# Editing a nanobody against a bacterial NUDIX hydrolase

The target, a bacterial NUDIX hydrolase: MYIAAYLVLIKDGKILLSKRKDTGYQDGNFSLVSGHFDGAETAKQCIIREAKEEANIKLTLDATNEVHVLHQLCPDKEYMGVFLKTDYWSGTIENLKPDKCDELTWFDLDNLPSNMVPEISSALENIKNGIFYSEFGW

The starting nanobody, numbered sequentially rather than by an antibody scheme: QVQLVETGGGLVQAGGSLRLSCATSGFTSNILFSGWYRQAPGKERELVASIFYNGRTNYADSVKGRFTISRDNAKNTISLEMNSLKPDDTAVYYCNIEPLTDGGADNWGQGTQVTVSS

Predicted structure:
Amino acid sequence: MYIAAYLVLIKDGKILLSKRKDTGYQDGNFSLVSGHFDGAETAKQCIIREAKEEANIKLTLDATNEVHVLHQLCPDKEYMGVFLKTDYWSGTIENLKPDKCDELTWFDLDNLPSNMVPEISSALENIKNGIFYSEFGW
Amino acid sequence: QVQLVETGGGLVQAGGSLRLSCATSGFTSNILFSGWYRQAPGKERELVASIFYNGRTNYADSVKGRFTISRDNAKNTISLEMNSLKPDDTAVYYCNIEPLTDGGADNWGQGTQVTVSS
Repeated sequence: MYIAAYLVLIKDGKILLSKRKDTGYQDGNFSLVSGHFDGAETAKQCIIREAKEEANIKLTLDATNEVHVLHQLCPDKEYMGVFLKTDYWSGTIENLKPDKCDELTWFDLDNLPSNMVPEISSALENIKNGIFYSEFGW
Repeated sequence: QVQLVETGGGLVQAGGSLRLSCATSGFTSNILFSGWYRQAPGKERELVASIFYNGRTNYADSVKGRFTISRDNAKNTISLEMNSLKPDDTAVYYCNIEPLTDGGADNWGQGTQVTVSS
């Protein structure tokens, strides 16, 4: 079983999406800045670390909050995904992992790309509707 | 107030090694990561190595395989082991830290000069 953290970063009605590249899963489709827990860290610590490492985004513990939990079943893996939204962030966004990410791009929340990673699209819809917990792939 | 003191620089021949050390004090909580930066004359300061609170490290492409960052939390020190040095590594080297909370260090130490001769 794996645990991952996902960044819901919204600015001026737009959300930051990350296009997967050469990962072996859903490549060519948009997901979020995210990563697996390294162990001995909280969801807030994980997403703060991943945001800095992948995108040069500075988050803080006091401005970053859990908004959704996704329990996902894949053919060969089971995931718990924690989605975190931030009230404040800084930094100049930069694609720091170009081997695994094709682009970091802002999209209108009301006009997301058609090629979303399906579970991420589902989670974002549930977040919009105020649903804290959802299941995908069961 | 965070205090940062870099030591260990000097003049070294190409292919040589140096070990830099950074004493940190006045920083008392939740560190996101620690980094070594360098600034050559006329250039901007750049991050060359970093280590996160959980031990994950990252390196600039120009130093991968040659530099190693480490942190000793008990001694409040950050180290940079520099091997196979090149003239292009010549710079003033600085350390710094970023917190998980707002209000981290906003000042730099004096740095330590590294000069690599051909």

All structures and outcomes here are computed predictions, not experimental measurements.

## The CDR3 loop

What happens when the binder's CDR3 takes the edit T101Q?

Predicted binding is essentially unchanged, and the edit is not kept. Threonine only grazes the target's K58, T60 and L61, while the longer glutamine rests against L61. That closer contact brings no clear gain, which suggests that this position contributes little.

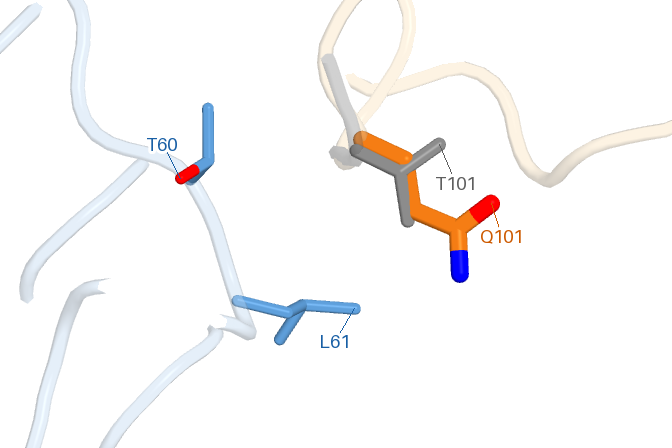
T101Q beside the target's T60 and L61, with the old side chain gray, the new one orange and target residues blue. Here and below, any dashes link polar atoms that lie close in one sampled model; the text follows the consensus of the predictions, so the two can differ.

How does the starting design respond to E98Y, in the same loop?

The modelled interface deteriorates sharply, so E98 stays. Glutamate forms a salt bridge with K52 on a target helix, whereas the tyrosine variant cannot be placed reliably on the target. Tyrosine is bulky and uncharged, so the likely problem is the lost charge pairing, a poor fit, or both.

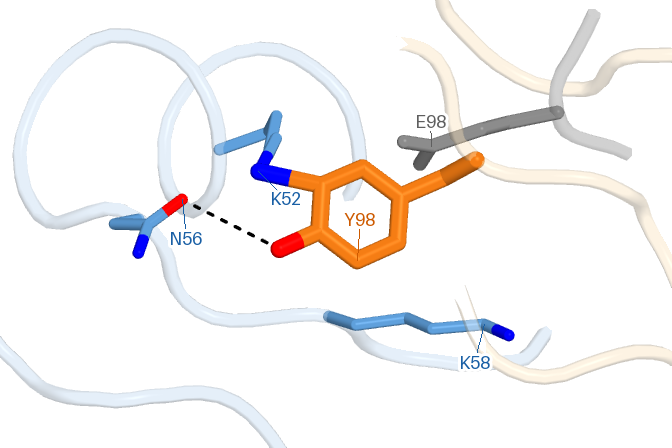
E98Y with the target's K52, N56 and K58.

## The CDR2 loop

What does N54L do in the binder's CDR2?

It is predicted to be very harmful and is dropped. Asparagine makes a hydrogen bond to D38 in a target loop, and with leucine the binding arrangement becomes uncertain. Leucine is similar in size but has no polar group to offer a carboxylate, so this spot probably needs a hydrogen-bond donor.

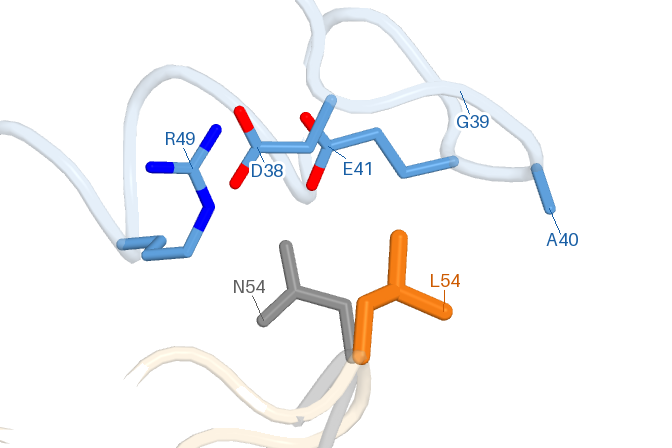
N54L, laid onto the earlier design's pose, with the target's D38, G39, A40, E41 and R49.

How does F52T in CDR2 fare together with P99I in CDR3?

The pair scores far below the starting design, which remains the best design so far. The binder's F52 lies across the target's helical R49, K52 and E53, and the backbone of its P99 hydrogen-bonds to the target's K58. The variant has no dependable placement. A small threonine could not cover as much of the helix as a ring does, but the isoleucine may share the blame.

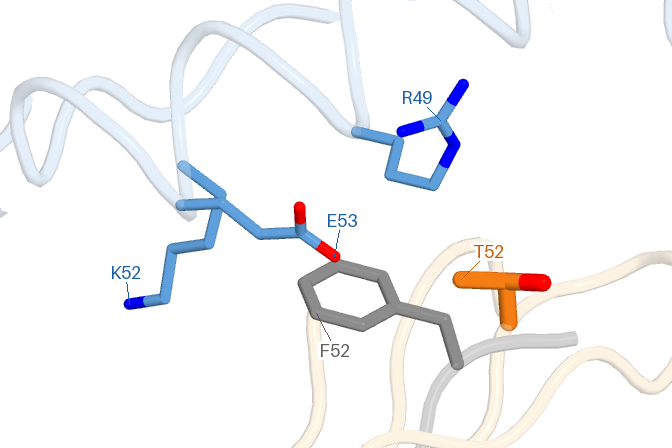
F52T with the target's R49, K52 and E53.

## CDR3 and CDR1 around the target's I48

What is the effect of L100F/T101D, at neighboring CDR3 positions?

Predicted binding is improved, and this becomes the best design so far. The binder's L100 sits against the target's I48 and L61 and shares a backbone hydrogen bond with L61. F100 instead leans on the target's Q45 and I48, while D101 only brushes K58 and T60.

The gain comes even though the backbone bond to L61 disappears, along with a bond from the binder's Y53 to the target's Q45 backbone. A broad ring may suit this partly hydrophobic patch, although its effect cannot be separated from that of the aspartate.

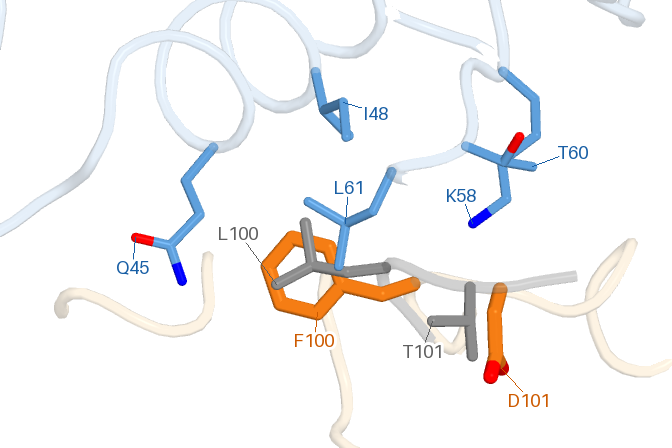
L100F/T101D with the target's Q45, I48, K58, T60 and L61.

Where does adding L32A/P99L, in CDR1 and CDR3, leave the design?

It scores above the best design so far and takes its place. The binder's L32 presses against the target's I48 and R49, whereas alanine just reaches I48. L99 gives up proline's backbone bond to the target's K58 and makes no lasting contact.

Elsewhere, the binder's E98 now lies against the target's K58, and F100 regains the backbone bond with L61. A smaller neighbor or the removal of proline's constraint may let CDR3 settle better, but neither edit is tested alone.

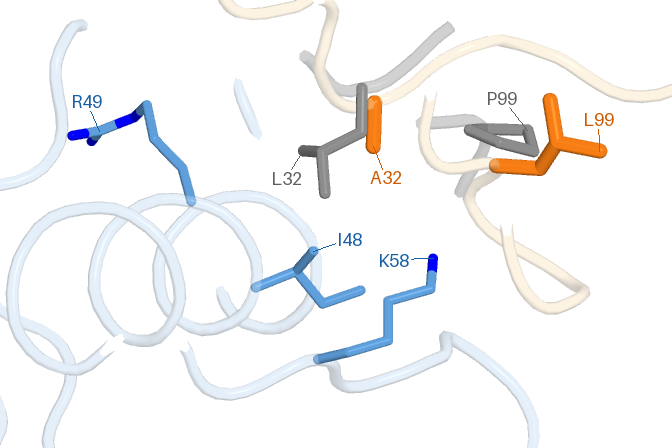
L32A/P99L with the target's I48, R49 and K58.

## CDR1 and CDR2 along the target's helix

What follows from F33Y/Y53K, in the binder's CDR1 and CDR2?

The combination is computed to be strongly unfavorable and is discarded. The binder's ring at 33 rests on the target's K52 with or without the hydroxyl. Its Y53, however, hydrogen-bonds to the target's E41 and covers E41, Q45 and R49, and lysine holds none of these contacts. Although lysine could in principle pair with E41, a flexible chain seems a poor substitute for the ring. A cost from F33Y is also possible.

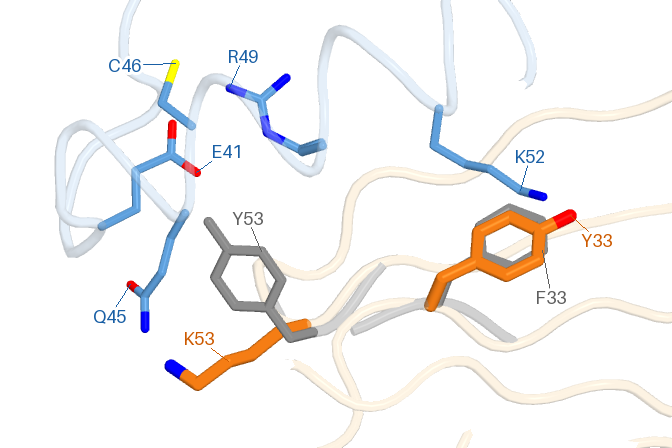
F33Y/Y53K with the target's E41, Q45, C46, R49 and K52.

How does the interface take the CDR2 edits F52Q/N58L?

Predicted binding is greatly reduced, and neither edit is kept. The binder's Q52 touches the target's R49 and hydrogen-bonds to its backbone, but loses the ring's contacts with K52 and E53. The binder's N58 hydrogen-bonds to the target's E53 and K97, whereas leucine finds no stable partner. One edit gives up surface coverage and the other polar pairing, and either could account for the drop.

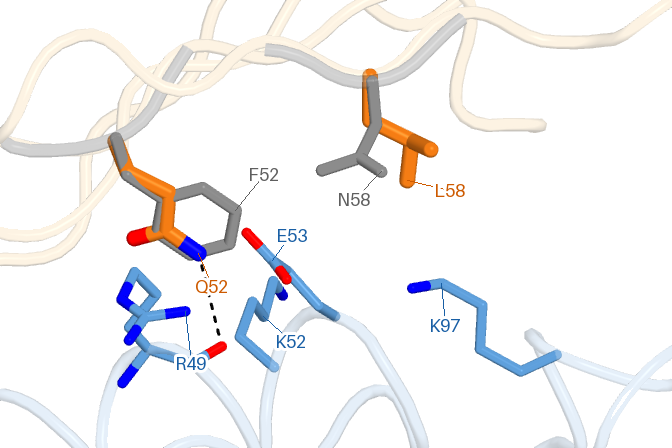
F52Q/N58L with the target's R49, K52, E53 and K97.

What about Y53H in CDR2, combined with D101E in CDR3?

The pair is predicted to be harmless but no real help, so the best design so far stands. Like tyrosine, the binder's H53 hydrogen-bonds to the target's E41 and lies against E41, Q45 and R49. This suggests that a flat ring able to donate a hydrogen bond is what the site needs. Position 101 stays peripheral, with aspartate skimming the target's T60 and glutamate skimming T60, L61 and D62.

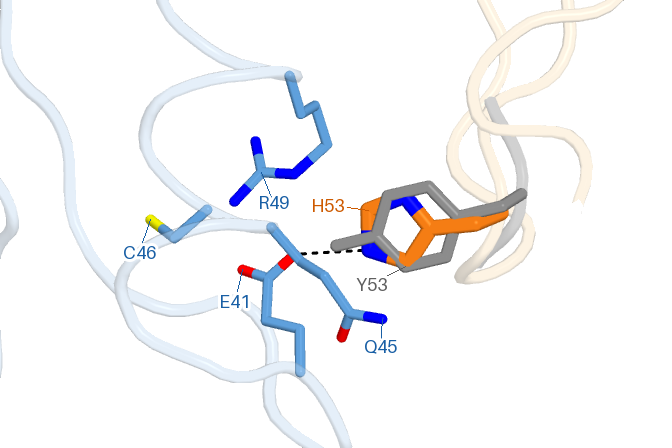
Y53H with the target's E41, Q45, C46 and R49.

What comes of F33Q/F52D, which replaces phenylalanines in CDR1 and CDR2?

The modelled interface deteriorates badly, and both phenylalanines stay. These binder rings meet the target's K52, with F52 also spanning R49 and E53, and the variant yields no trustworthy complex. Long charged side chains have hydrocarbon stems that a ring can lie against, and smaller polar replacements probably forfeit that packing. How the loss divides between the edits is unknown.

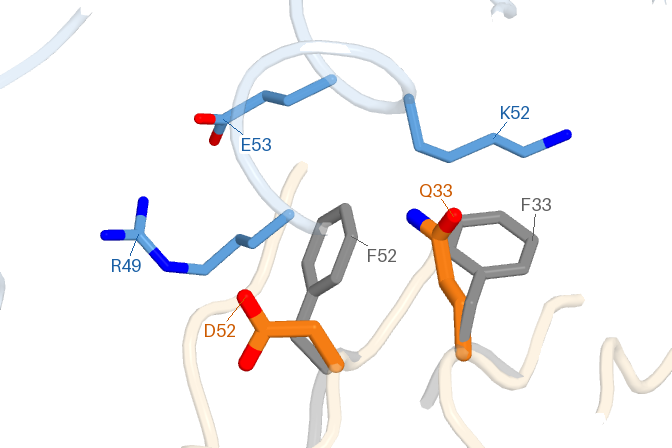
F33Q/F52D, laid onto the earlier design's pose, with the target's R49, K52 and E53.

How does the binder fare with F33Y/Y53V?

It scores well below the best design so far, and the edits are set aside. The binder's Y33 again keeps the contact with the target's K52. Valine is short and nonpolar, and it retains neither tyrosine's bond to the target's E41 nor its coverage of Q45 and R49. With lysine and histidine, this points to a polar ring at 53, though both losing variants also carry F33Y.

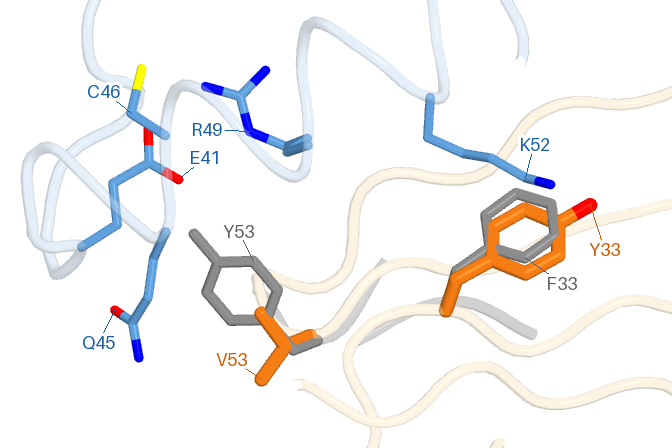
F33Y/Y53V with the target's E41, Q45, C46, R49 and K52.

What is the result of pairing F52D in CDR2 with L99Y in CDR3?

This is predicted to be highly harmful and is not carried forward. The binder's L99 has no persistent target contact to lose, whereas F52 spans the target's R49, K52 and E53. With both replaced, no reliable binding arrangement emerges. Aspartate removes the ring and may put negative charge near the target's E53. Every variant lacking F52 has fared poorly, which implicates that position, although each carries a second edit.

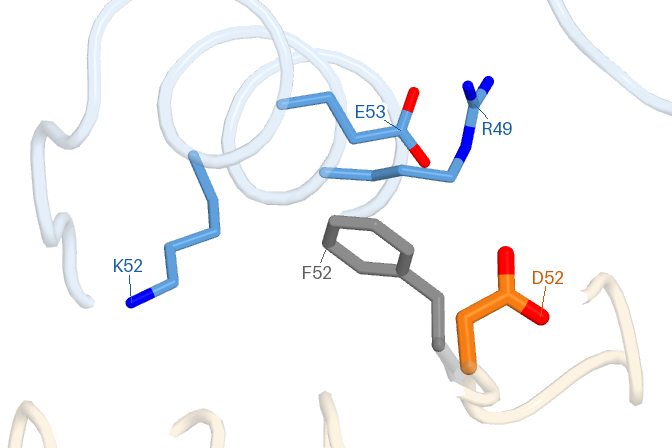
F52D with the target's R49, K52 and E53.

What does A32G/R56S, in CDR1 and CDR2, do to the design?

Predicted binding is reduced by a wide margin, so A32 and R56 remain. The binder's R56 forms salt bridges with the target's D38, E50 and E53, despite lying near the like-charged R49. Serine only grazes E53, and the binder's N58 also stops nestling against that residue. Glycine at 32 loses alanine's faint touch on the target's I48. Leaving the acidic cluster without its positive partner is the likelier cause, though glycine could also loosen CDR1.

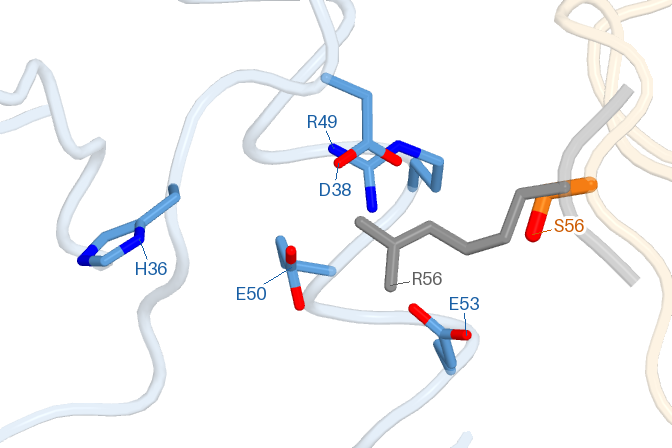
R56S with the target's H36, D38, R49, E50 and E53.

## CDR3 and the adjoining CDR1

How does the single CDR3 edit G103A compare with the best design so far?

It scores about level and is not adopted. The binder's glycine lightly touches the target's K58, while alanine's methyl group meets the target's Y88. The new contact brings no clear benefit, so this position appears to tolerate a small addition without needing it.

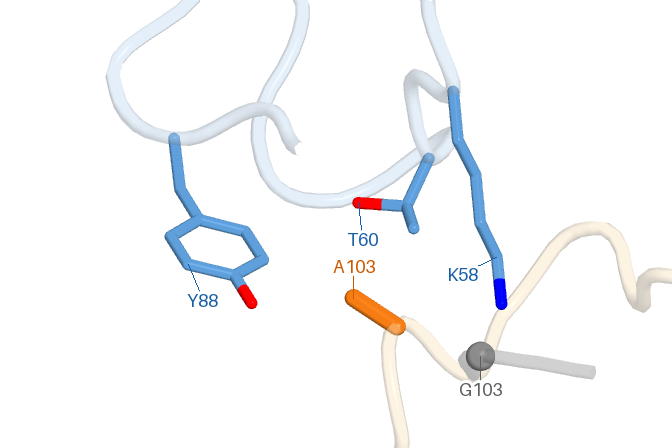
G103A with the target's K58, T60 and Y88.

What happens when E98D shortens a CDR3 side chain by one carbon?

The edit is computed to be favorable, giving a new best design so far. The binder's E98 lies against the target's K52 and K58 but forms a salt bridge only with K52. Aspartate keeps those contacts and pairs with K58 as well. The shorter chain apparently places its charge better between the lysines, and the gain belongs to this edit alone.

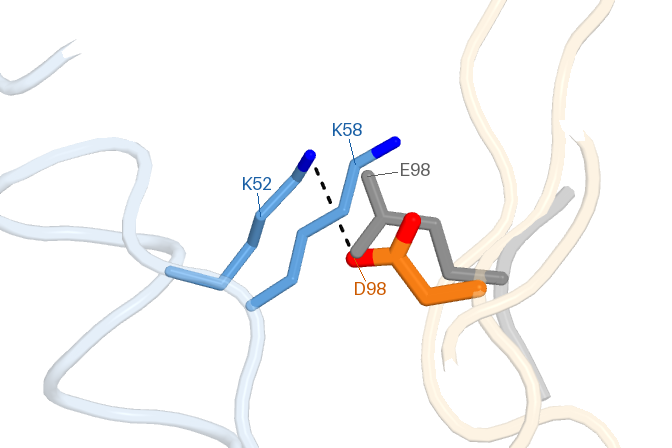
E98D with the target's K52 and K58.

With D98 in place, what is the effect of A32I in the binder's CDR1?

The modelled interface deteriorates markedly, and alanine is retained. Isoleucine makes fuller contact with the target's I48 than alanine does, but the binder's F100 loses its own contact with I48. The two side chains may compete for that surface. Leucine at 32 coexisted with F100 on I48 earlier, so isoleucine's branching near the backbone may matter as well as its size.

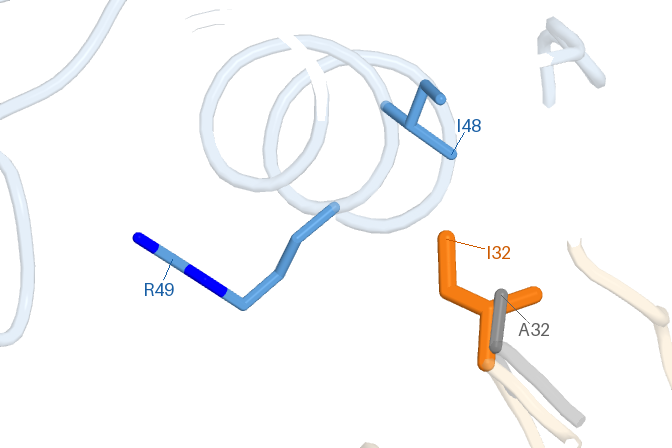
A32I with the target's I48 and R49.

## The whole interface

The best design overall carries L32A/E98D/P99L/L100F/T101D. It scores far above the starting nanobody, and its interface is predicted with confidence.

Its sequence: QVQLVETGGGLVQAGGSLRLSCATSGFTSNIAFSGWYRQAPGKERELVASIFYNGRTNYADSVKGRFTISRDNAKNTISLEMNSLKPDDTAVYYCNIDLFDDGGADNWGQGTQVTVSS

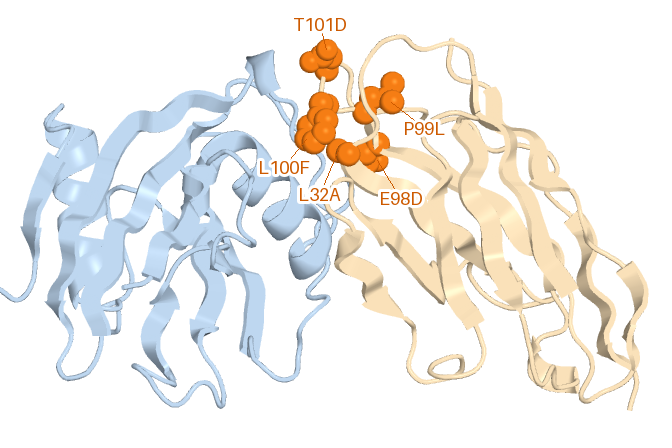
The final complex, with the target pale blue, the binder pale orange and side chains that differ from the start as orange spheres.

The predictions favor a binder that covers the target's helix from Q45 to E53 with rings and matches the surrounding charges. The binder's F33 and F52 lie on the target's K52, with F52 extending over R49 and E53. F100 covers the target's Q45, I48 and L61 and bonds to L61 through its backbone. Binder position 53 appears to suit a ring that can hydrogen-bond to the target's E41, either tyrosine or histidine.

Among the polar contacts, the models favor the binder's R56 facing the target's D38, E50 and E53, supported by hydrogen bonds from N54 to D38 and from N58 to E53. Binder position 98 does best with a short acid between the target's K52 and K58. Alanine is favored at binder position 32, while 101 and 103 seem tolerant of the modest changes tried.

The clearest edits to avoid, each predicted to be very harmful on its own, are N54L, E98Y and A32I. Evidence from paired edits also argues against removing the binder's rings at 52 and 53, its arginine at 56 or its asparagine at 58.